The target is an ArsR family transcriptional regulator from Hyphomicrobiales: MSFASRLEEEARLVILRVLAEQPDLRVNSSMLRDELDALWGINRTRDWLHVQLGWLAEMGAITVQDVATVKIATLTARGLDHVERRIVLPGVKRPSPPEA

The starting binder is an antibody Fv: VH: EVQLVESGGGLVQPGGSLRLSCAASGFTFSDNYMNWVRQAPGKGLEWVGEIISNDKVTTTHYAESVKGRFTISRDDSKNSLYLQMNSLKTEDTAVYYCAREDFIKDEDDNYHGGMDPWGQGTTVTVSS VL: DIVMTQTPLSLSVTPGQPASISCKSSQSLVADAGYEFLNWVLQKPGQSPQRLIYEASKRASGVPDRFSGSGSGTDFTLKISRVEAEDVGVYYCMQTILFKTFGQGTKLEIK

Predicted starting complex, target first:
């Protein structure tokens, strides 16, 4: 697996985790991009991020609403279950096992 | 042991509505993903949709052929799954099965194990 | 959408002989972690469907070891080493990587 593919899988996990921490399970794409860059060291374009959101939406892990030039991502039950290690989603990095 | 029993099938005219039920027993219903699958006479299996619930959110997904007309719901206090079918068409004629989506734990991972069990099916006939 | 194509659509087999069913998907069913999102389902005459194989090659509980699944990516095969009369029915492959899609089914008959 290439470094680029591993980066996409890691970014997808981070997106789901950020959404899971929100009270309403949603965040806009500008804020997600800032979070990926600032706290996770993933500095990519907004268009690149929108591709990742599209992939996650196709897999049923999030829903996406278009608002002007940004997207609003909302976590689904399937996406949350991946974050909490209840299921494995294809193409998303697996979260580390919880401590005992 | 683990069992799913569908009911509510019958004869209905095009444009009509029908509600199917699926009663579950032998497992913790609230922890499980549930699916509806149908089979038209003499045809193969067609996925209809799914319902996924956890403590924080419930999400449904539907095959394109039924979006906007069918609604999947569940009542965990009654161990029951439902399929509300509206604006029925003759091509909706089928045996409707409920099925539990299984996830199999292998060491640290839970990966997809298919659908098990399946119910016995309930027949819906949409005819003038 | 992912298209699942089975061949043949019908098989007529003498008891004791092997059978082989091919399933092809329009997209890869293997994720980067090596998980295979392909299942085989059997529907015997007059019965509801039952799980046969999951993760392309793993037999469900109670499935005889004369059944074997193989393949990866887009090409998958179900083999029955020696067909028995109780094996009659329709065999479906099913992908679960992007919601669910079934193949057209392969009807197995005893000759």
């Amino acid at each position: 697996m290439s470094f680029a593919s591993r980066l996409e899988e890691e970014a997808r996990l981070v997106i789901l985790r950020v959404l899971a921490e929100q009270p309403d399970l949603r965040v806009n794409s500008s804020m997600l991009r800032d979070e990926l860059d600032a706290l996770w060291g993933i500095n990519r374009t907004r268009d690149w991020l929108h591709v990742q959101l599209g992939w996650l939406a196709e897999m049923g892990a999030i829903t996406v609403q278009d608002v002007a030039t940004v997207k609003i991502a909302t976590l689904t039950a399937r996406g949350l279950d991946h974050v909490e290690r209840r299921i494995v989603l294809p193409g998303v990095k697996r979260p580390s096992p919880p401590e005992a | 042991e683990v069992q799913l029993v569908e009911s509510g099938g019958g004869l209905v005219q095009p444009g009509g509505s029908l509600r199917l039920s699926c009663a579950a027993s032998g497992f913790t219903f609230s922890d499980n993903y549930m699916n509806w699958v149908r089979q038209a006479p003499g045809k193969g299996l067609e996925w209809v949709g799914e319902i996924i619930s956890n403590d924080k959110v419930t999400t449904t997904h539907y095959a394109e052929s039924v979006k906007g007309r069918f609604t999947i719901s569940r009542d965990d206090s009654k161990n029951s799954l439902y399929l509300q079918m509206n604006s029925l068409k003759t091509e909706d004629t089928a045996v409707y099965y409920c099925a539990r989506e299984d996830f199999i734990k292998d060491e640290d991972d839970n990966y997809h194990g298919g659908m098990d069990p399946w119910g016995q099916g309930t027949t819906v006939t949409v005819s003038s | 959408d992912i298209v699942m194509t089975q061949t043949p659509l019908s098989l007529s087999v003498t008891p004791g002989q092997p059978a082989s069913i091919s399933c092809k998907s329009s997209q890869s069913l293997v994720a980067d972690a090596g998980y295979e999102f392909l299942n085989w389902v059997l529907q015997k005459p007059g019965q509801s469907p039952q799980r046969l194989i999951y993760e392309a090659s793993k037999r469900a509980s109670g499935v005889p070891d004369r059944f074997s699944g193989s393949g990866s990516g887009t090409d998958f095969t179900l083999k029955i080493s020696r067909v028995e009369a109780e094996d009659v029915g329709v065999y479906y492959c099913m992908q679960t990587i992007l919601f669910k899609t079934f193949g057209q089914g392969t009807k197995l008959e005893i000759k």

Numbering is sequential along each chain, with no antibody scheme. Binder residues are marked heavy or light, and unmarked residues belong to the target.

The site combines helix and loop. The heavy chain covers the helical residues A77, R78, L80 and D81, then follows the loop from R85 to R94, where arginines mix with nonpolar I87 and V88. The light chain meets P90, M59 and M1 and sits near E9. All structures and effects here come from computed predictions of the interface, not measurements.

Trial 1 makes heavy I52A in the starting design. This CDR-H2 isoleucine rests against A77 and R78. Predicted affinity is much higher, and the variant becomes the working design. Alanine only grazes those residues, while heavy N54 now settles against D81. The branched side chain may have been crowding the helix, so that trimming it lets its neighbours sit better.

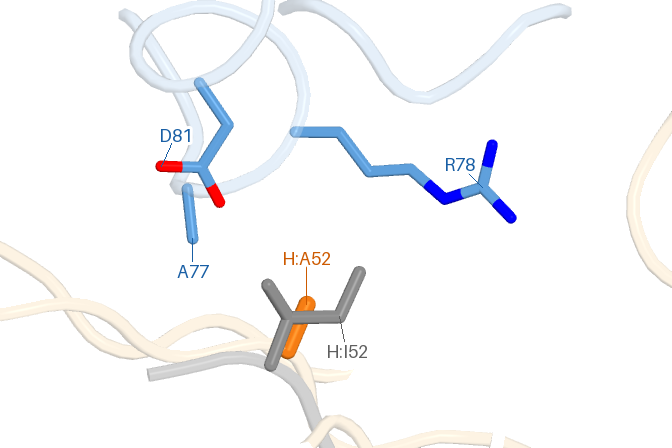
Heavy I52A is shown with the old side chain in gray, the new one in orange, and target A77, R78 and D81 in blue. In every panel, a dashed line is a polar contact in that particular model; the discussion ignores those that don't recur across predictions.

Trial 2 is heavy N110Y + light A31D. The CDR-H3 asparagine hydrogen-bonds to the R86 backbone and pairs its own backbone with that of V88, while the CDR-L1 alanine just brushes P90. The pair outperforms the working design in silico, and both substitutions are kept. Tyrosine preserves the V88 bond and lies against I87, and aspartate forms a salt bridge with R94. Both suit a loop that is partly greasy and partly basic, so either could be responsible.

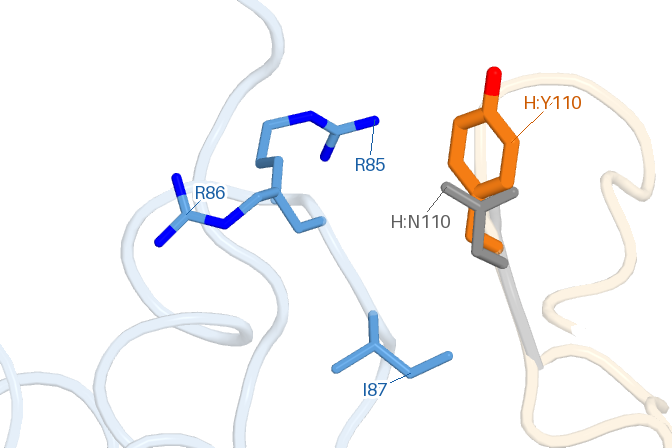
Heavy N110Y is shown with target R85, R86 and I87.

Trial 3, light F99L, replaces a CDR-L3 ring that lies against M59 and R78. Predicted affinity is far lower. Leucine loses both contacts and only skims E58, and heavy H112 leaves I87. A salt bridge gained between heavy E101 and R78 does not compensate. Hydrophobicity alone seems insufficient here: methionine and arginine both pack well against a broad aromatic face.

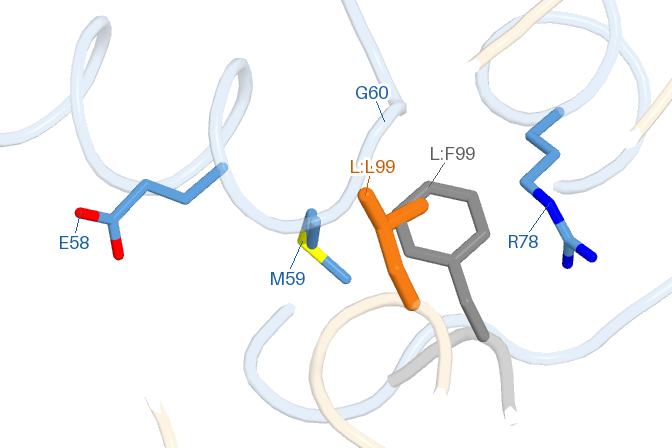
Light F99L is shown with target E58, M59, G60 and R78.

Trial 4 combines light D32S + A33D in CDR-L1. The original aspartate touches M1 and sits near the like-charged E9, and the alanine scarcely reaches R94. Predicted affinity is about the same, so neither is kept. Serine removes the charge conflict and the new aspartate pairs with R94. That arginine already has two acidic partners, which may leave little for a third to add.

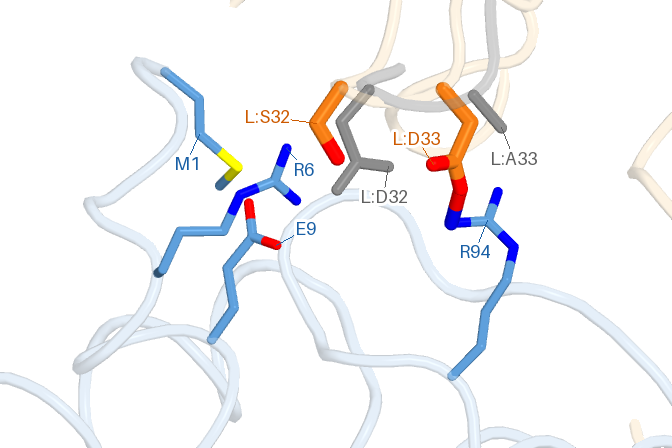
Light D32S + A33D is shown with target M1, R6, E9 and R94.

In trial 5, heavy N54D alters a CDR-H2 amide that touches and hydrogen-bonds to D81. The variant underperforms in silico. Aspartate finds no lasting contact, and heavy Y110 comes off I87. The likely cause is that a hydrogen-bond donor has become a negative charge facing another carboxylate.

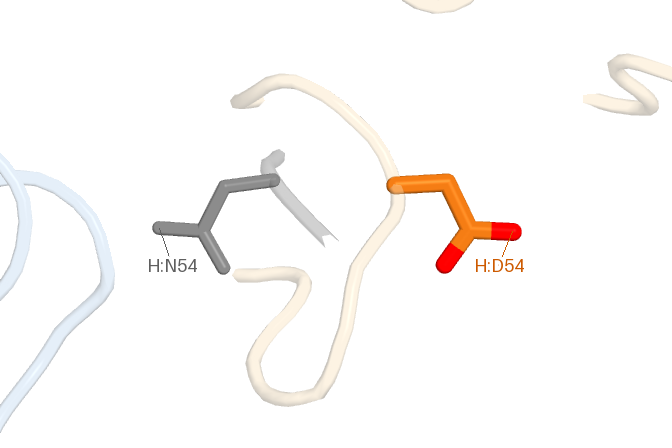
Heavy N54D is shown with the old binder laid onto the new pose and no target residue near enough to draw.

Trial 6 takes light D32S alone, changing the aspartate beside M1 and E9. There is no appreciable change in predicted affinity, and the working design stands. Serine makes only glancing contact with both residues. Relieving the repulsion is apparently not enough by itself.

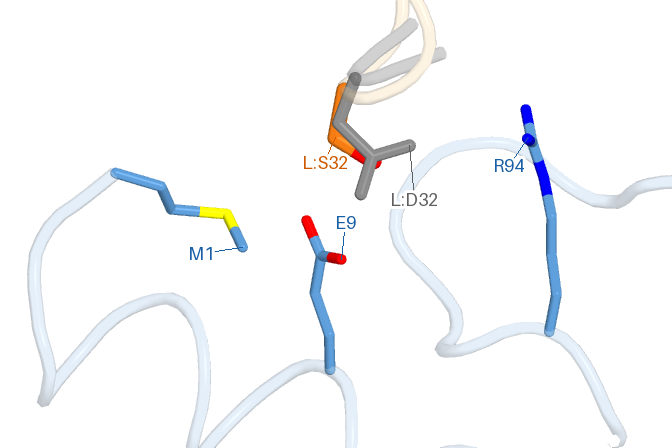
Light D32S is shown with target M1, E9 and R94.

Trial 7 is light I97F, at a CDR-L3 position resting on P90. It performs on a par with the working design in silico and is not kept. Phenylalanine also rests on P90, and heavy N54 gains a bond to the A77 backbone. The larger ring reaches no additional residue, which may explain the tie.

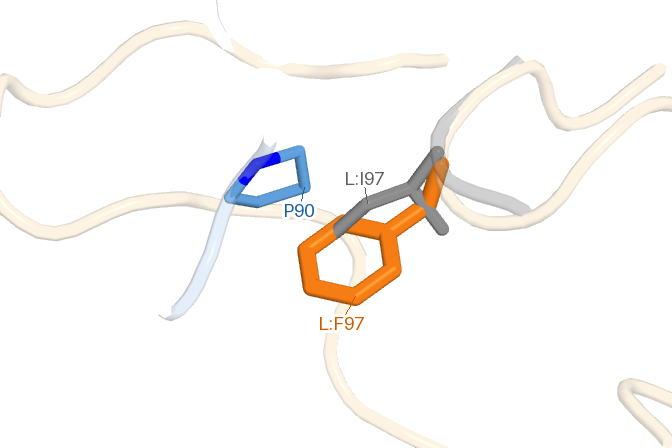
Light I97F is shown with target P90.

Trial 8, light A33S, changes the alanine at the edge of R94. Predicted affinity holds level, so alanine stays. Serine does hydrogen-bond to R94, but such a bond may do little more than replace one to water.

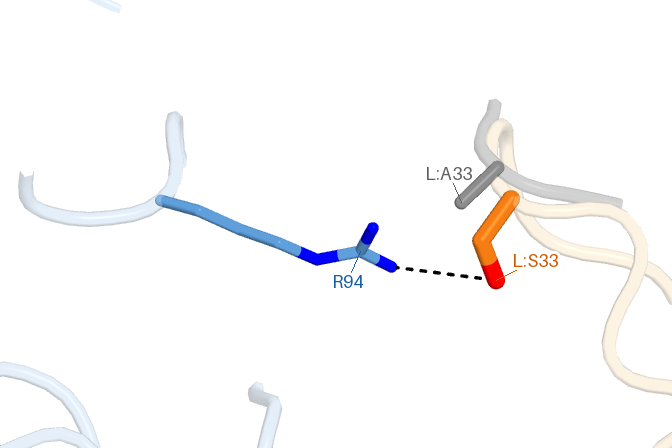
Light A33S is shown with target R94.

Trial 9 pairs heavy V57M + H112T. The CDR-H2 valine contacts L25 and A77, and the CDR-H3 histidine bonds to R78 and leans on I87. Predicted affinity comes out lower. Methionine adds T76 and L80 to its contacts, while threonine makes none that persist. Salt bridges from heavy K56 to E84 and heavy D109 to R85 also disappear. The longer side chain may disturb its neighbours, though this trial cannot separate the two substitutions.

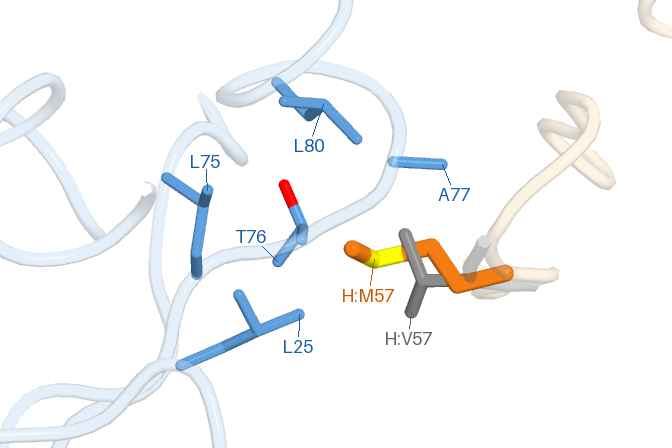
Heavy V57M is shown with target L25, L75, T76, A77 and L80.

Trial 10 is light D31Q + F99R, replacing the aspartate paired with R94 and the ring against M59 and R78. In silico, it underperforms the working design. Glutamine touches P90 and bonds to the G91 backbone, and arginine engages both the charge and the backbone of E58. These gains probably fail to repay the lost contacts, which also include heavy-chain salt bridges to E84 and R85.

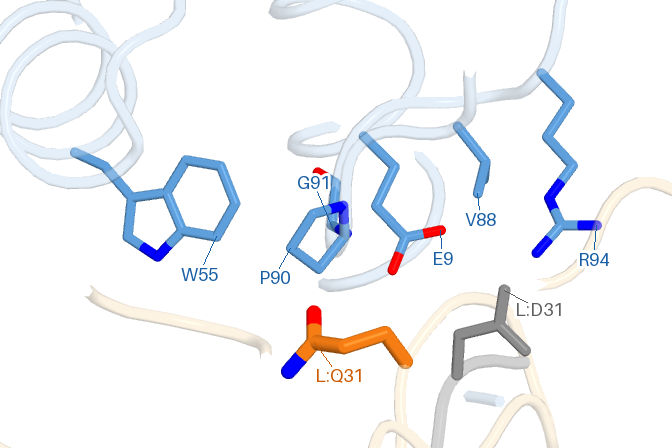
Light D31Q is shown with nearby target residues including P90, G91 and R94.

Trial 11 makes light D31S + I97F, where the old residues pair with R94 and rest on P90, respectively. Predicted affinity barely moves, and neither is adopted. Serine has no stable partner, phenylalanine stays on P90, and heavy Y111 loses its bond to R94. Since light I97F was neutral alone, the light D31 salt bridge looks dispensable in this setting.

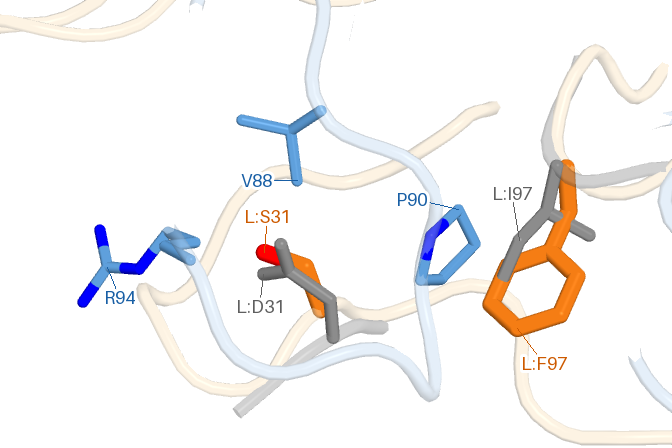
Light D31S + I97F is shown with target V88, P90 and R94.

Trial 12 combines heavy Y111W + light F99H. The CDR-H3 tyrosine contacts V88 and bonds to R94, and the phenylalanine covers M59 and R78. The result is much lower predicted affinity. Tryptophan keeps V88 but loses the hydrogen bond, histidine only grazes E58, and heavy Y110 and heavy H112 both leave I87. The resemblance to trial 3 suggests that a smaller, polar ring cannot stand in for phenylalanine, although tryptophan may share the blame.

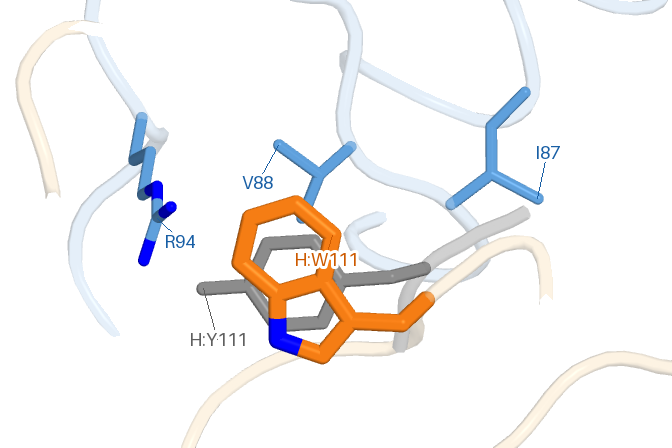
Heavy Y111W is shown with target I87, V88 and R94.

Trial 13, heavy H112S, removes the histidine that contacts R78 and I87. It roughly matches the working design in silico and is not carried forward. Serine makes no consistent contact, but heavy Y33 picks up I87 and heavy N54 bonds to the A77 backbone, perhaps compensating. This tolerance casts some suspicion on the methionine in trial 9, though serine and threonine need not behave alike.

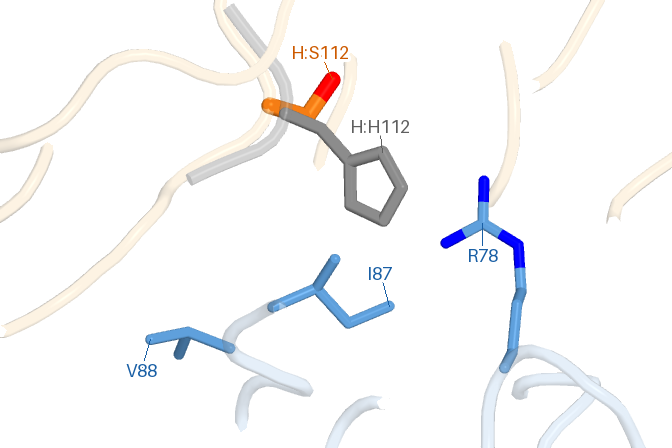
Heavy H112S is shown with target R78, I87 and V88.

Trial 14 is heavy Y33T + heavy D109P + light F99S. The CDR-H1 tyrosine lies on R78 and bonds to D81, the CDR-H3 aspartate bridges R85 and R94 and touches V88, and the phenylalanine meets M59 and R78. This set underperforms by a wide margin in silico. The pose shifts, with threonine hardly reaching R78, proline resting on R94 and serine disengaged. Losing two rings around R78 along with two salt bridges is a plausible cause, but the shares are unknown.

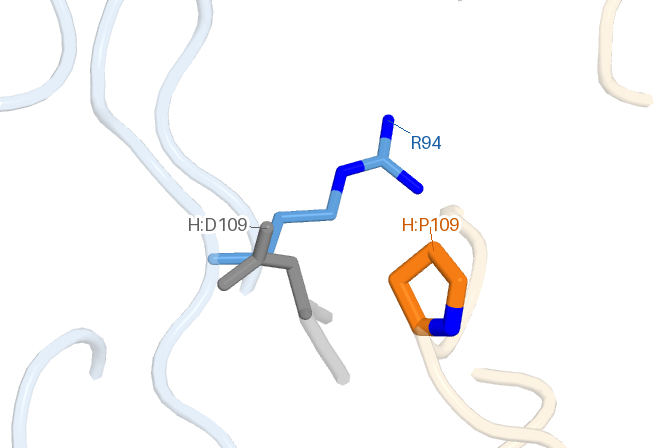
Heavy D109P is shown with target R94, with the old binder laid onto the new pose.

Trial 15 is light D32S + I97F + L98K. The aspartate sits by M1 and E9, the isoleucine on P90, and the CDR-L3 leucine on M59. Predicted affinity is higher, and all three enter the working design. Serine keeps M1 and hydrogen-bonds to E9, phenylalanine spans W55, M59 and P90, and lysine retains M59 while forming a salt bridge with E58. The first two were neutral alone, so lysine may supply the gain or help seat the loops for its partners. It has not been tested by itself.

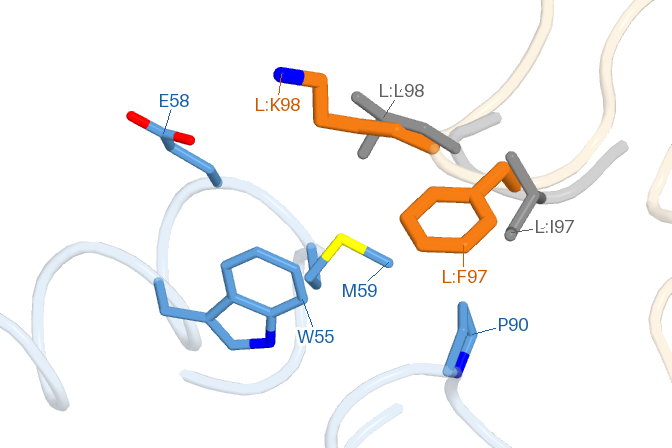
Light I97F + L98K is shown with target W55, E58, M59 and P90.

Trial 16 makes heavy Y110I + light F99V. In the updated working design, the tyrosine holds V88 through its backbone, and the phenylalanine contacts M59, G60 and R78. Lower predicted affinity follows, so both are discarded. Isoleucine preserves the backbone bond and adds R86 and I87, but valine only brushes E58 and M59, and light F97 slips off M59. Given trial 3, the missing phenylalanine is the likelier cause.

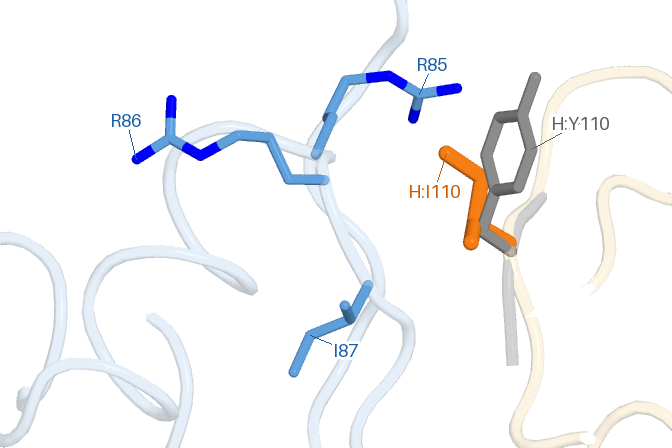
Heavy Y110I is shown with target R85, R86 and I87.

Trial 17 pairs heavy Y33L + Y110F. The first tyrosine lies against R78 and D81 and hydrogen-bonds to the latter, and the second makes the backbone bond to V88. The combination underperforms in silico. Leucine contacts I87 instead, while phenylalanine lies among R85, V88, R94 and P95, its backbone now bonding to R94. Heavy E50, heavy N54 and heavy V57 all lose packing against the helix. A loosened hold there may explain the drop, though neither substitution is isolated.

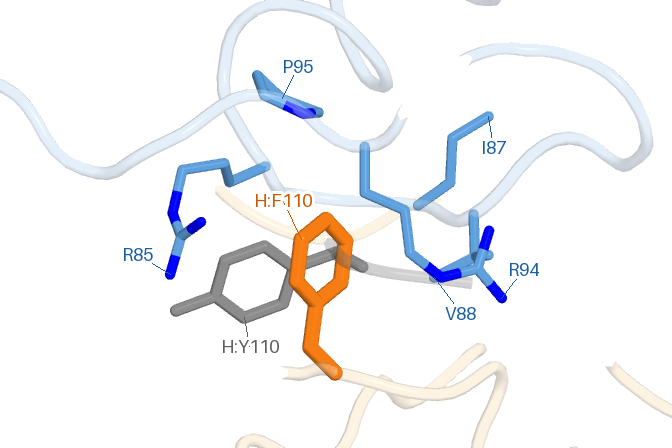
Heavy Y110F is shown with target R85, I87, V88, R94 and P95, with the old binder laid onto the new pose.

The best design overall comes from trial 15 and carries heavy I52A + N110Y and light A31D + D32S + I97F + L98K. Its interface is confidently modelled, and its predicted affinity is far higher than that of the start: VH: EVQLVESGGGLVQPGGSLRLSCAASGFTFSDNYMNWVRQAPGKGLEWVGEIASNDKVTTTHYAESVKGRFTISRDDSKNSLYLQMNSLKTEDTAVYYCAREDFIKDEDDYYHGGMDPWGQGTTVTVSS VL: DIVMTQTPLSLSVTPGQPASISCKSSQSLVDSAGYEFLNWVLQKPGQSPQRLIYEASKRASGVPDRFSGSGSGTDFTLKISRVEAEDVGVYYCMQTFKFKTFGQGTKLEIK

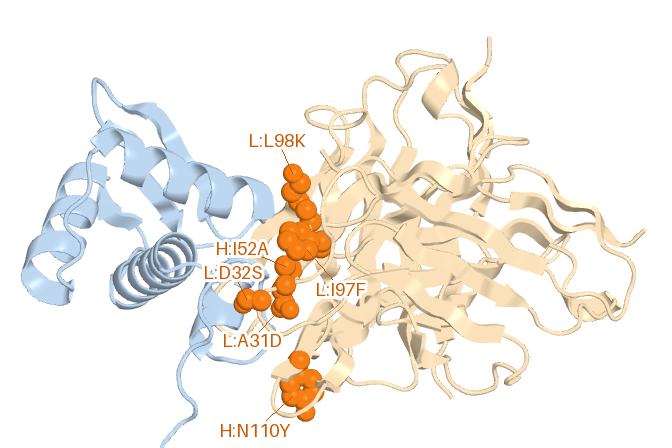
The final complex is shown with the target in pale blue, the binder in pale orange and the side chains that differ from the start as orange spheres.

The predictions favor a binder that fits closely around R78 and D81. The clearest preferences are a small side chain at heavy 52, a neutral hydrogen-bond donor at heavy 54, and phenylalanine at light 99 against M59 and R78. Heavy Y33 and the acidic heavy E50 complete this patch, although the tyrosine was changed only in combinations and the glutamate never.

Along the basic loop, the favored design has an acid at heavy 109 between R85 and R94, a backbone bond from heavy Y110 to V88, and heavy Y111 against V88 and R94. Near E9, W55 and E58, the predictions favor serine at light 32, phenylalanine at light 97 and lysine at light 98 as a set.

They argue against bulk at heavy 52, a negative charge facing D81, and replacing light F99, since every variant lacking that ring has lower predicted affinity. Extra polar contacts from light 33 to R94 bring no computed benefit, so a new contact is not in itself a reason to keep a substitution.